The surface covered by this antibody Fv was made mostly of loops, with arginines lying among acidic residues and small nonpolar patches. It belonged to a DUF5615 domain-containing protein from the Terrabacteria group.

Target sequence: MKLLLDEMWPPDIAVQLRRHGHDVDAVAARADFRTQPDPVVWAVAQHEARVIVTENVPDFRQMALEYQSQGRVHAGLIFTNNRRHPRHDRRTAGRLVTALLALLASTAVMTGREHWLD

Starting design: VH: QVQLQQSGAEVKKPGESLKISCKGSGYTFTDHEIGWVRQMPGKGLEWMGIINPYYDLIRYSPSFQGQVTISADKSISTAYMQWSSLKASDTAMYYCARLGSYGDDDDDDDSEDAIDIWGQGTMVTVSS VL: DIQMTQSPSTLSASVGDRVTITCRASQSIDDDLAWYQQKPGKAPKLLIYQASNLYSGVPSRFSGSESGTEFTLTISSLQPDDFATYYCQQYYSMTRTFGQGTKLEIK

Computed backbone of the complex, before any changes:
Amino acid sequence: MKLLLDEMWPPDIAVQLRRHGHDVDAVAARADFRTQPDPVVWAVAQHEARVIVTENVPDFRQMALEYQSQGRVHAGLIFTNNRRHPRHDRRTAGRLVTALLALLASTAVMTGREHWLD
Amino acid sequence: QVQLQQSGAEVKKPGESLKISCKGSGYTFTDHEIGWVRQMPGKGLEWMGIINPYYDLIRYSPSFQGQVTISADKSISTAYMQWSSLKASDTAMYYCARLGSYGDDDDDDDSEDAIDIWGQGTMVTVSS
Amino acid sequence: DIQMTQSPSTLSASVGDRVTITCRASQSIDDDLAWYQQKPGKAPKLLIYQASNLYSGVPSRFSGSESGTEFTLTISSLQPDDFATYYCQQYYSMTRTFGQGTKLEIK
């Protein structure tokens, strides 16, 4: 499972996950993504077969529905929000790393699916 | 007292650059995201974008992507909005906006991602 | 983007009246909705967050409610200080959007 963290995620989360041997990239760390709209991020994620990790539930859910309406299968979506993982809490980054490592170690299949991060 | 203090009104000509500031005080600046809201004369409120000043993470509203630059200097508790080339259509009031927080279940006086503190506004006038 | 449609655009009322302002979201936003008050020449102020939670220091005559994608701000008994423009805002998506505003005028 390859991940792409959206632009509002600290890039250090991707660094920590890569140190554990996982293929994780971050929009905030890629020059070709900075200032790009969500449809561009979506298109690149599908081309690279990356599961998008995002708090932007409505926009990515709509893009997934449009993709599926064309008979296509997307790489997957992992959702969270500020209520579940508050961005102001300094412990959130470490908790997100732990939660994503647990998911990456699992046998979960993300292709064509939504998953809410605990 | 928690407040956002914005830089003073600006009168500019088309094509000029401008950088306006928003200084936070009375709280830990890096604990809150700072948004920007435009209000054109006689019009409603428009969301422009947001910065997380702790991580230096920026997201623009699609309508404003590529039109402005949002930044912050956390060492002086200040957020910025910047134009490289002003247009007459940029004439508006610009507010900086502190987003609240999601506290623990404790006694935190949070407001989630609603705007709990507004700056006083910076009027920008662009005319020939 | 999630569109927020406010009604009415203008409302005339007298001190002591009960008034209701509505805001409809183009899709589900859970309860991630705020209400703001703005007086002429002033910055807006937060009244309500999470659709129905009264912000600290806001008078109890203000209340919020929701039903599906429809959100309501109610002022139970208007005071002179309440004549202003009111905005809803959703914060469910990362592109936060405002309603177009409701101007509450003295009758």

Residues are numbered sequentially along each chain; the binder's are marked heavy or light, and the rest are the target's. All structures and binding effects came from computation, not experiment.

The first step combined heavy Y54W, heavy I58L and light Q27W, and was predicted to come out level with the current lead, the starting design. Heavy W54 lay against target R90 as tyrosine had, heavy L58 still only grazed E7 and M8, and light W27 traded a glancing contact with P58 for one with R61. None was kept.

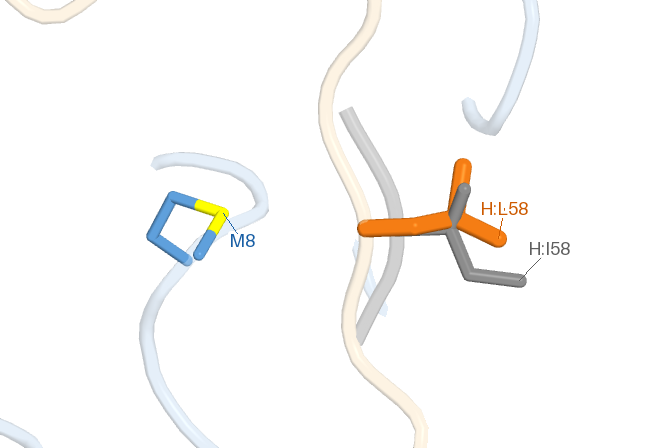
Heavy I58L beside target M8, with the old side chain gray, the new one orange and the target blue. These views use one predicted model apiece and draw its polar contacts as dashes; the discussion ignores those that don't recur across predictions.

The variant with light Y92L and S93G was modelled to bind less tightly than the current lead. Light L92 still rested on target P58, but G93 lost that contact and merely brushed E55, while light M94 exchanged N56 for R87. Smaller side chains probably covered this proline less well.

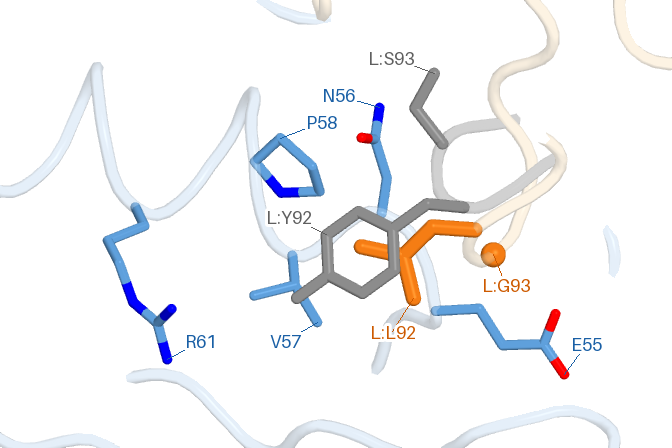
Light Y92L and S93G near target E55, V57 and P58.

Predicted binding with heavy S101R surpassed that of the current lead, and the replacement was carried forward. Like serine, arginine packed against target H88, perhaps more extensively given its length. Elsewhere, heavy R59 gained a salt bridge to D59, and heavy D104 lost both its bridge to R91 and its unfavorable approach to D89.

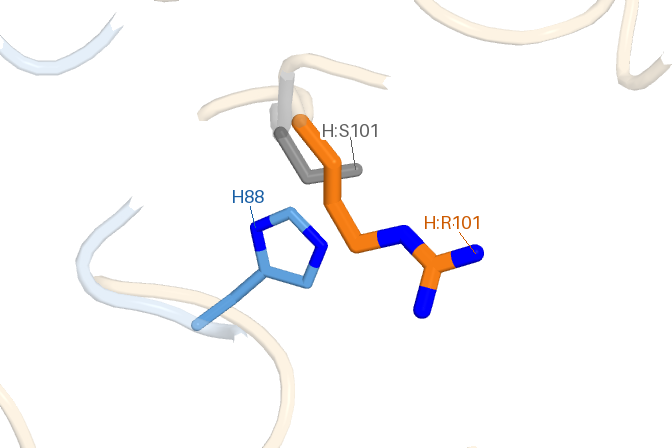
Heavy S101R next to target H88.

The computed affinity conferred by heavy Y54W with light Y92W and S93R exceeded that of the current lead, and all three were kept. Heavy W54 stayed on target R90, while light W92 covered V57 as well as P58. Light R93 left P58 to lie against V57, N81 and W116, hydrogen bonding to the T80 backbone and pairing with D118. Arginine's long stem and charged tip suit such mixed surroundings, though no replacement could be credited alone.

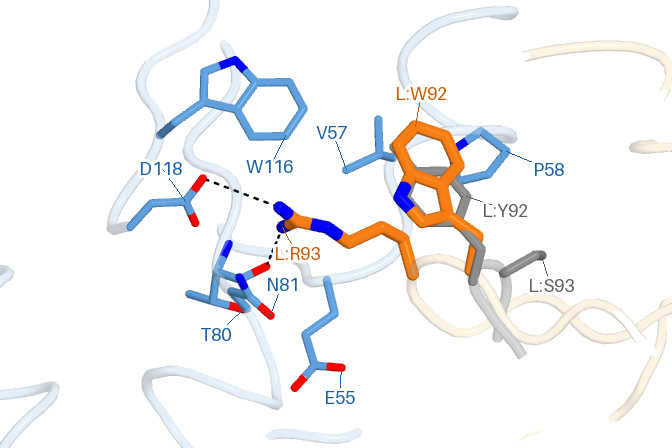
Light S93R and Y92W among target V57, P58, T80, N81, W116 and D118.

Relative to the current lead, heavy Y102W and D104W with light R93Q seemed to strongly disfavor the modelled complex. No reliable pose emerged, so the new contacts were unknown. Heavy Y102 had packed against target N82 and R83, heavy D104 had lacked a steady partner, and glutamine lacked the charge light R93 had offered D118.

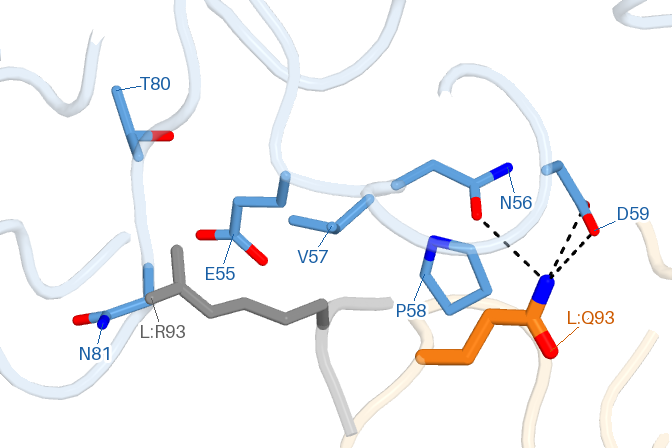
Light R93Q near target V57, T80 and N81.

If tested, light D31E with W92L was expected to fall far behind the current lead. Its placement was uncertain. Light D31 had paired with target R83, and glutamate preserved that charge, whereas leucine offered V57 and P58 much less surface than tryptophan, making it the likelier cause.

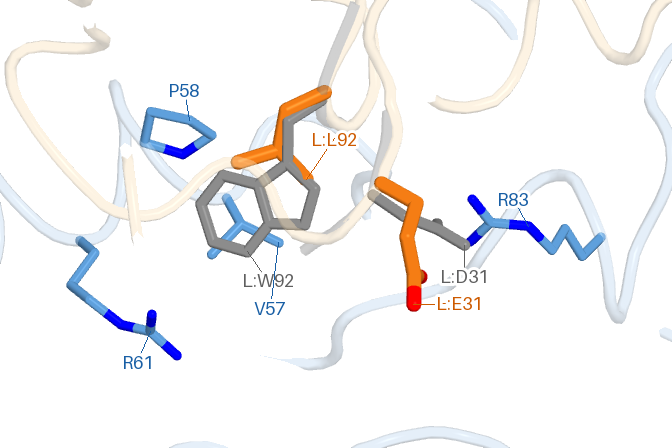
Light W92L and D31E with target V57, P58 and R83.

The variant carrying heavy E33L and L57W was predicted to bind far less tightly than the current lead, and could not be placed with confidence. Leucine could not reproduce heavy E33's salt bridge to target R87, and tryptophan may have been too bulky where heavy L57 had nestled against M8, W9 and P10.

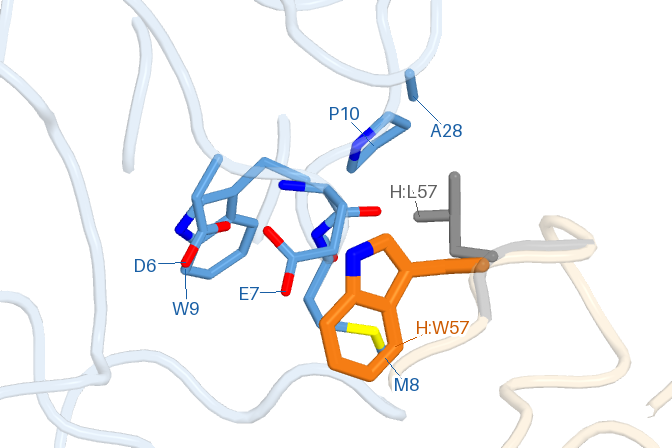
Heavy L57W laid onto the earlier pose, near target M8, W9 and P10.

Computed binding with heavy E33P and R59S trailed far behind that of the current lead, without a dependable pose. The acid facing target R87 was again gone, as was the arginine bridging E7, D38 and D59. Either loss could have mattered, and proline may also have strained the backbone.

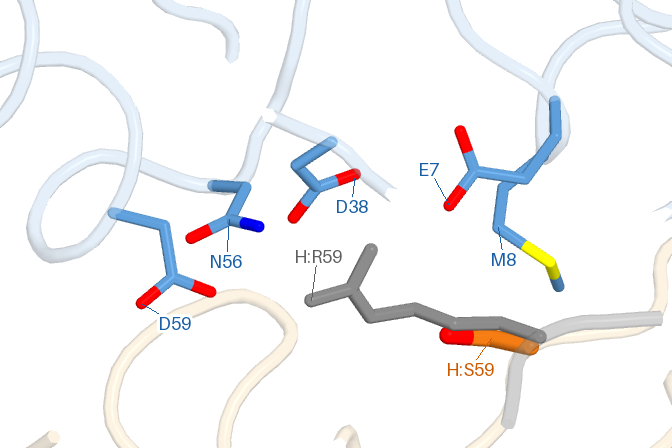
Heavy R59S laid onto the earlier pose, facing target E7, D38 and D59.

The predicted affinity conferred by heavy S111G and light Q50R exceeded that of the current lead, and both were adopted. Heavy position 111 had no steady contact before or after, and light R50 swapped a hydrogen bond to target R83 for a nearby like charge. Heavy R101 gained a hydrogen bond to H88, but the contacts did not readily explain the improvement.

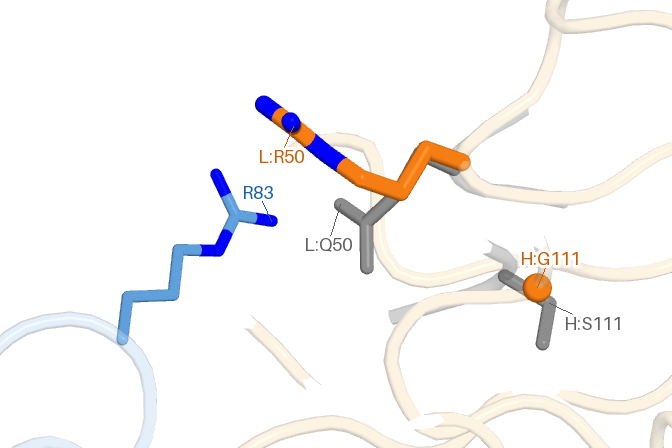
Light Q50R and heavy S111G, shown with target R83.

Relative to the current lead, heavy L57H was computed to disfavor complex formation severely, leaving no trustworthy pose. As the only replacement, it implicated this position directly. The target's M8, W9 and P10 apparently preferred a compact, nonpolar side chain to a polar ring, consistent with the earlier tryptophan variant.

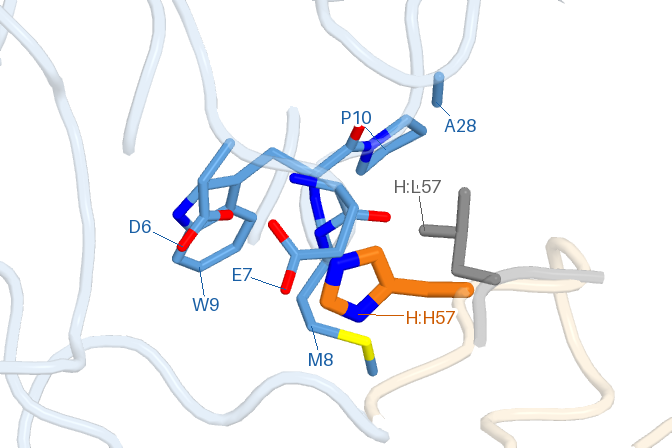
Heavy L57H laid onto the earlier pose, against target M8, W9 and P10.

Heavy Y55I and Y102E with light Q27W were expected to finish far behind the current lead. The pose was unresolved. Heavy Y55 had covered target P10, and heavy Y102 had packed on N82 and R83 while its backbone bonded to H88. Light Q27 had been peripheral, so the missing rings were the more plausible explanation.

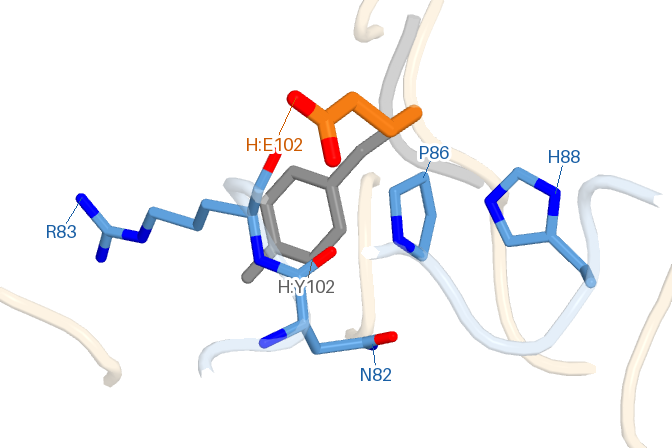
Heavy Y102E laid onto the earlier pose, near target N82, R83 and H88.

The light D31E variant was predicted to bind about as tightly as the current lead, and was not kept. The longer acid lost the salt bridge to target R83, suggesting that this bridge was dispensable, perhaps because light D32 also served R83. This strengthened the suspicion that light W92L had caused the earlier drop.

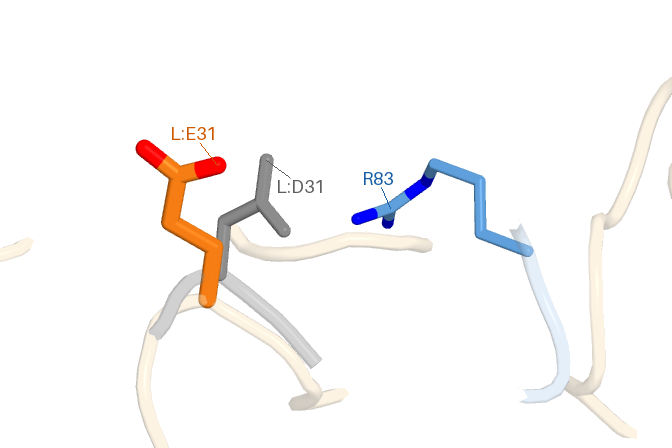
Light D31E beside target R83.

Modelled binding with heavy I58G resembled that of the current lead, which stayed unchanged. Glycine skimmed target E7 and M8 just as isoleucine and leucine had, so this side chain probably contributed little.

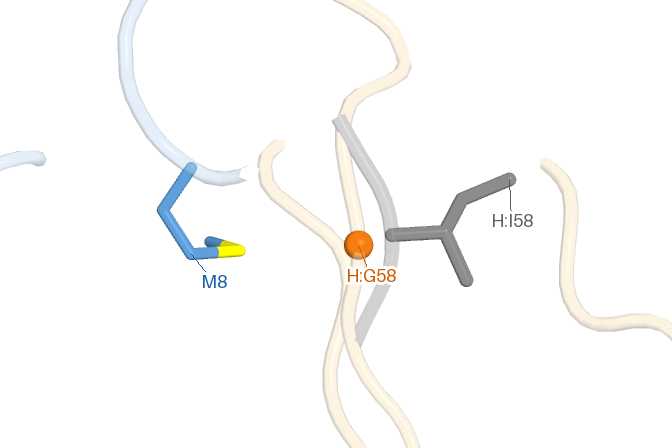
Heavy I58G near target M8.

The computed affinity conferred by heavy D31Y and Y102L with light D31E fell far below that of the current lead, and no convincing pose was found. Since light D31E had been tolerated alone, suspicion fell on losing heavy D31's salt bridge to target R90, heavy Y102's ring against N82 and R83, or both.

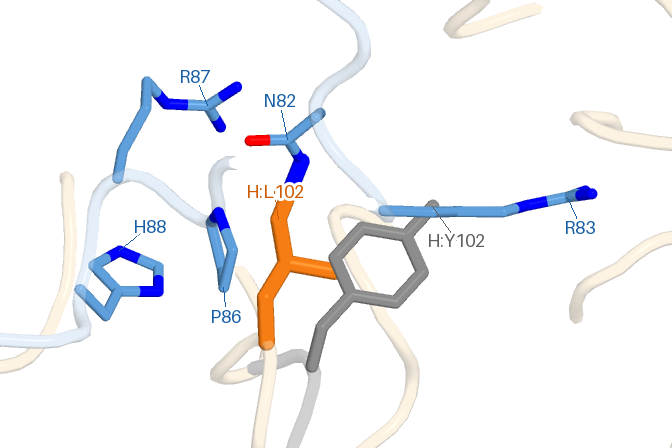
Heavy Y102L among target N82, R83 and H88.

Relative to the current lead, heavy W54E with light D32A was predicted to disfavor the complex greatly. Heavy E54 made no steady contact where tryptophan had packed on target R90, and light A32 lost the salt bridge to R83. Hydrogen bonds from heavy T30 to R90 and heavy R101 to H88 also vanished. An opposite charge apparently could not stand in for a ring against R90, though the two replacements were not separated.

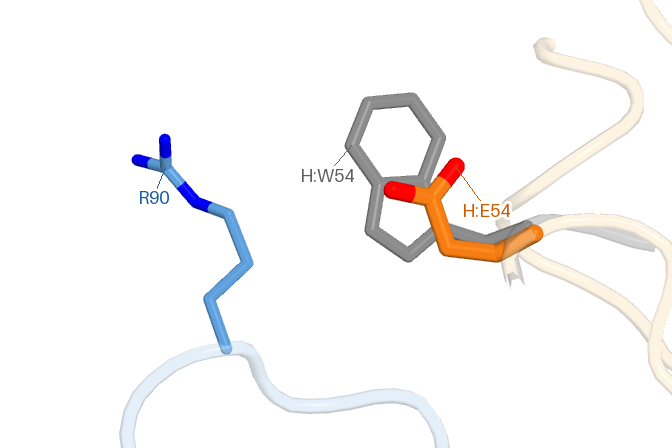
Heavy W54E beside target R90.

The best design carried heavy Y54W, S101R and S111G with light Q50R, Y92W and S93R. It had a confidently modelled interface and was predicted to bind far better than the start, although light R93's bridge to target D118 did not persist.

Final design: VH: QVQLQQSGAEVKKPGESLKISCKGSGYTFTDHEIGWVRQMPGKGLEWMGIINPWYDLIRYSPSFQGQVTISADKSISTAYMQWSSLKASDTAMYYCARLGRYGDDDDDDDGEDAIDIWGQGTMVTVSS VL: DIQMTQSPSTLSASVGDRVTITCRASQSIDDDLAWYQQKPGKAPKLLIYRASNLYSGVPSRFSGSESGTEFTLTISSLQPDDFATYYCQQYWRMTRTFGQGTKLEIK

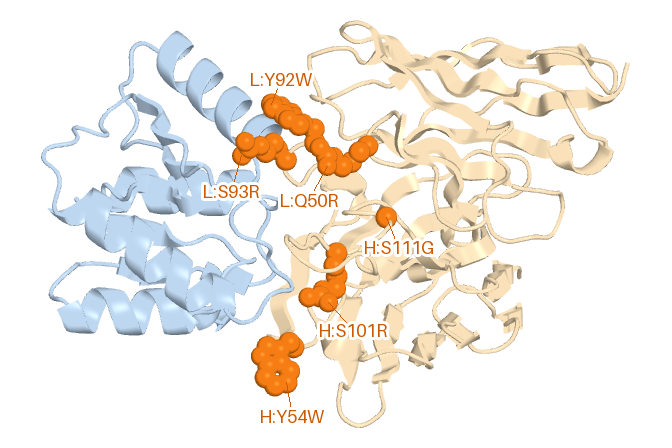
The final complex, with the target pale blue, the binder pale orange and side chains that differ from the start as orange spheres.

The predictions most directly favored leucine at heavy 57, against target M8, W9 and P10, and arginine at heavy 101, against H88. Evidence from combined replacements favored tryptophan at light 92 over V57 and P58, arginine at light 93 reaching toward T80 and W116, and aromatic rings at heavy 54, 55 and 102 against R90, P10 and N82/R83, respectively. It also supported complementary charges: heavy D31 for R90, heavy E33 for R87, light D32 for R83, and heavy R59 for E7, D38 and D59. Heavy 58 and light 31 appeared more forgiving. The predictions argued against putting a polar or bulky ring at heavy 57, shrinking light 92 and 93, or stripping away those rings and charges.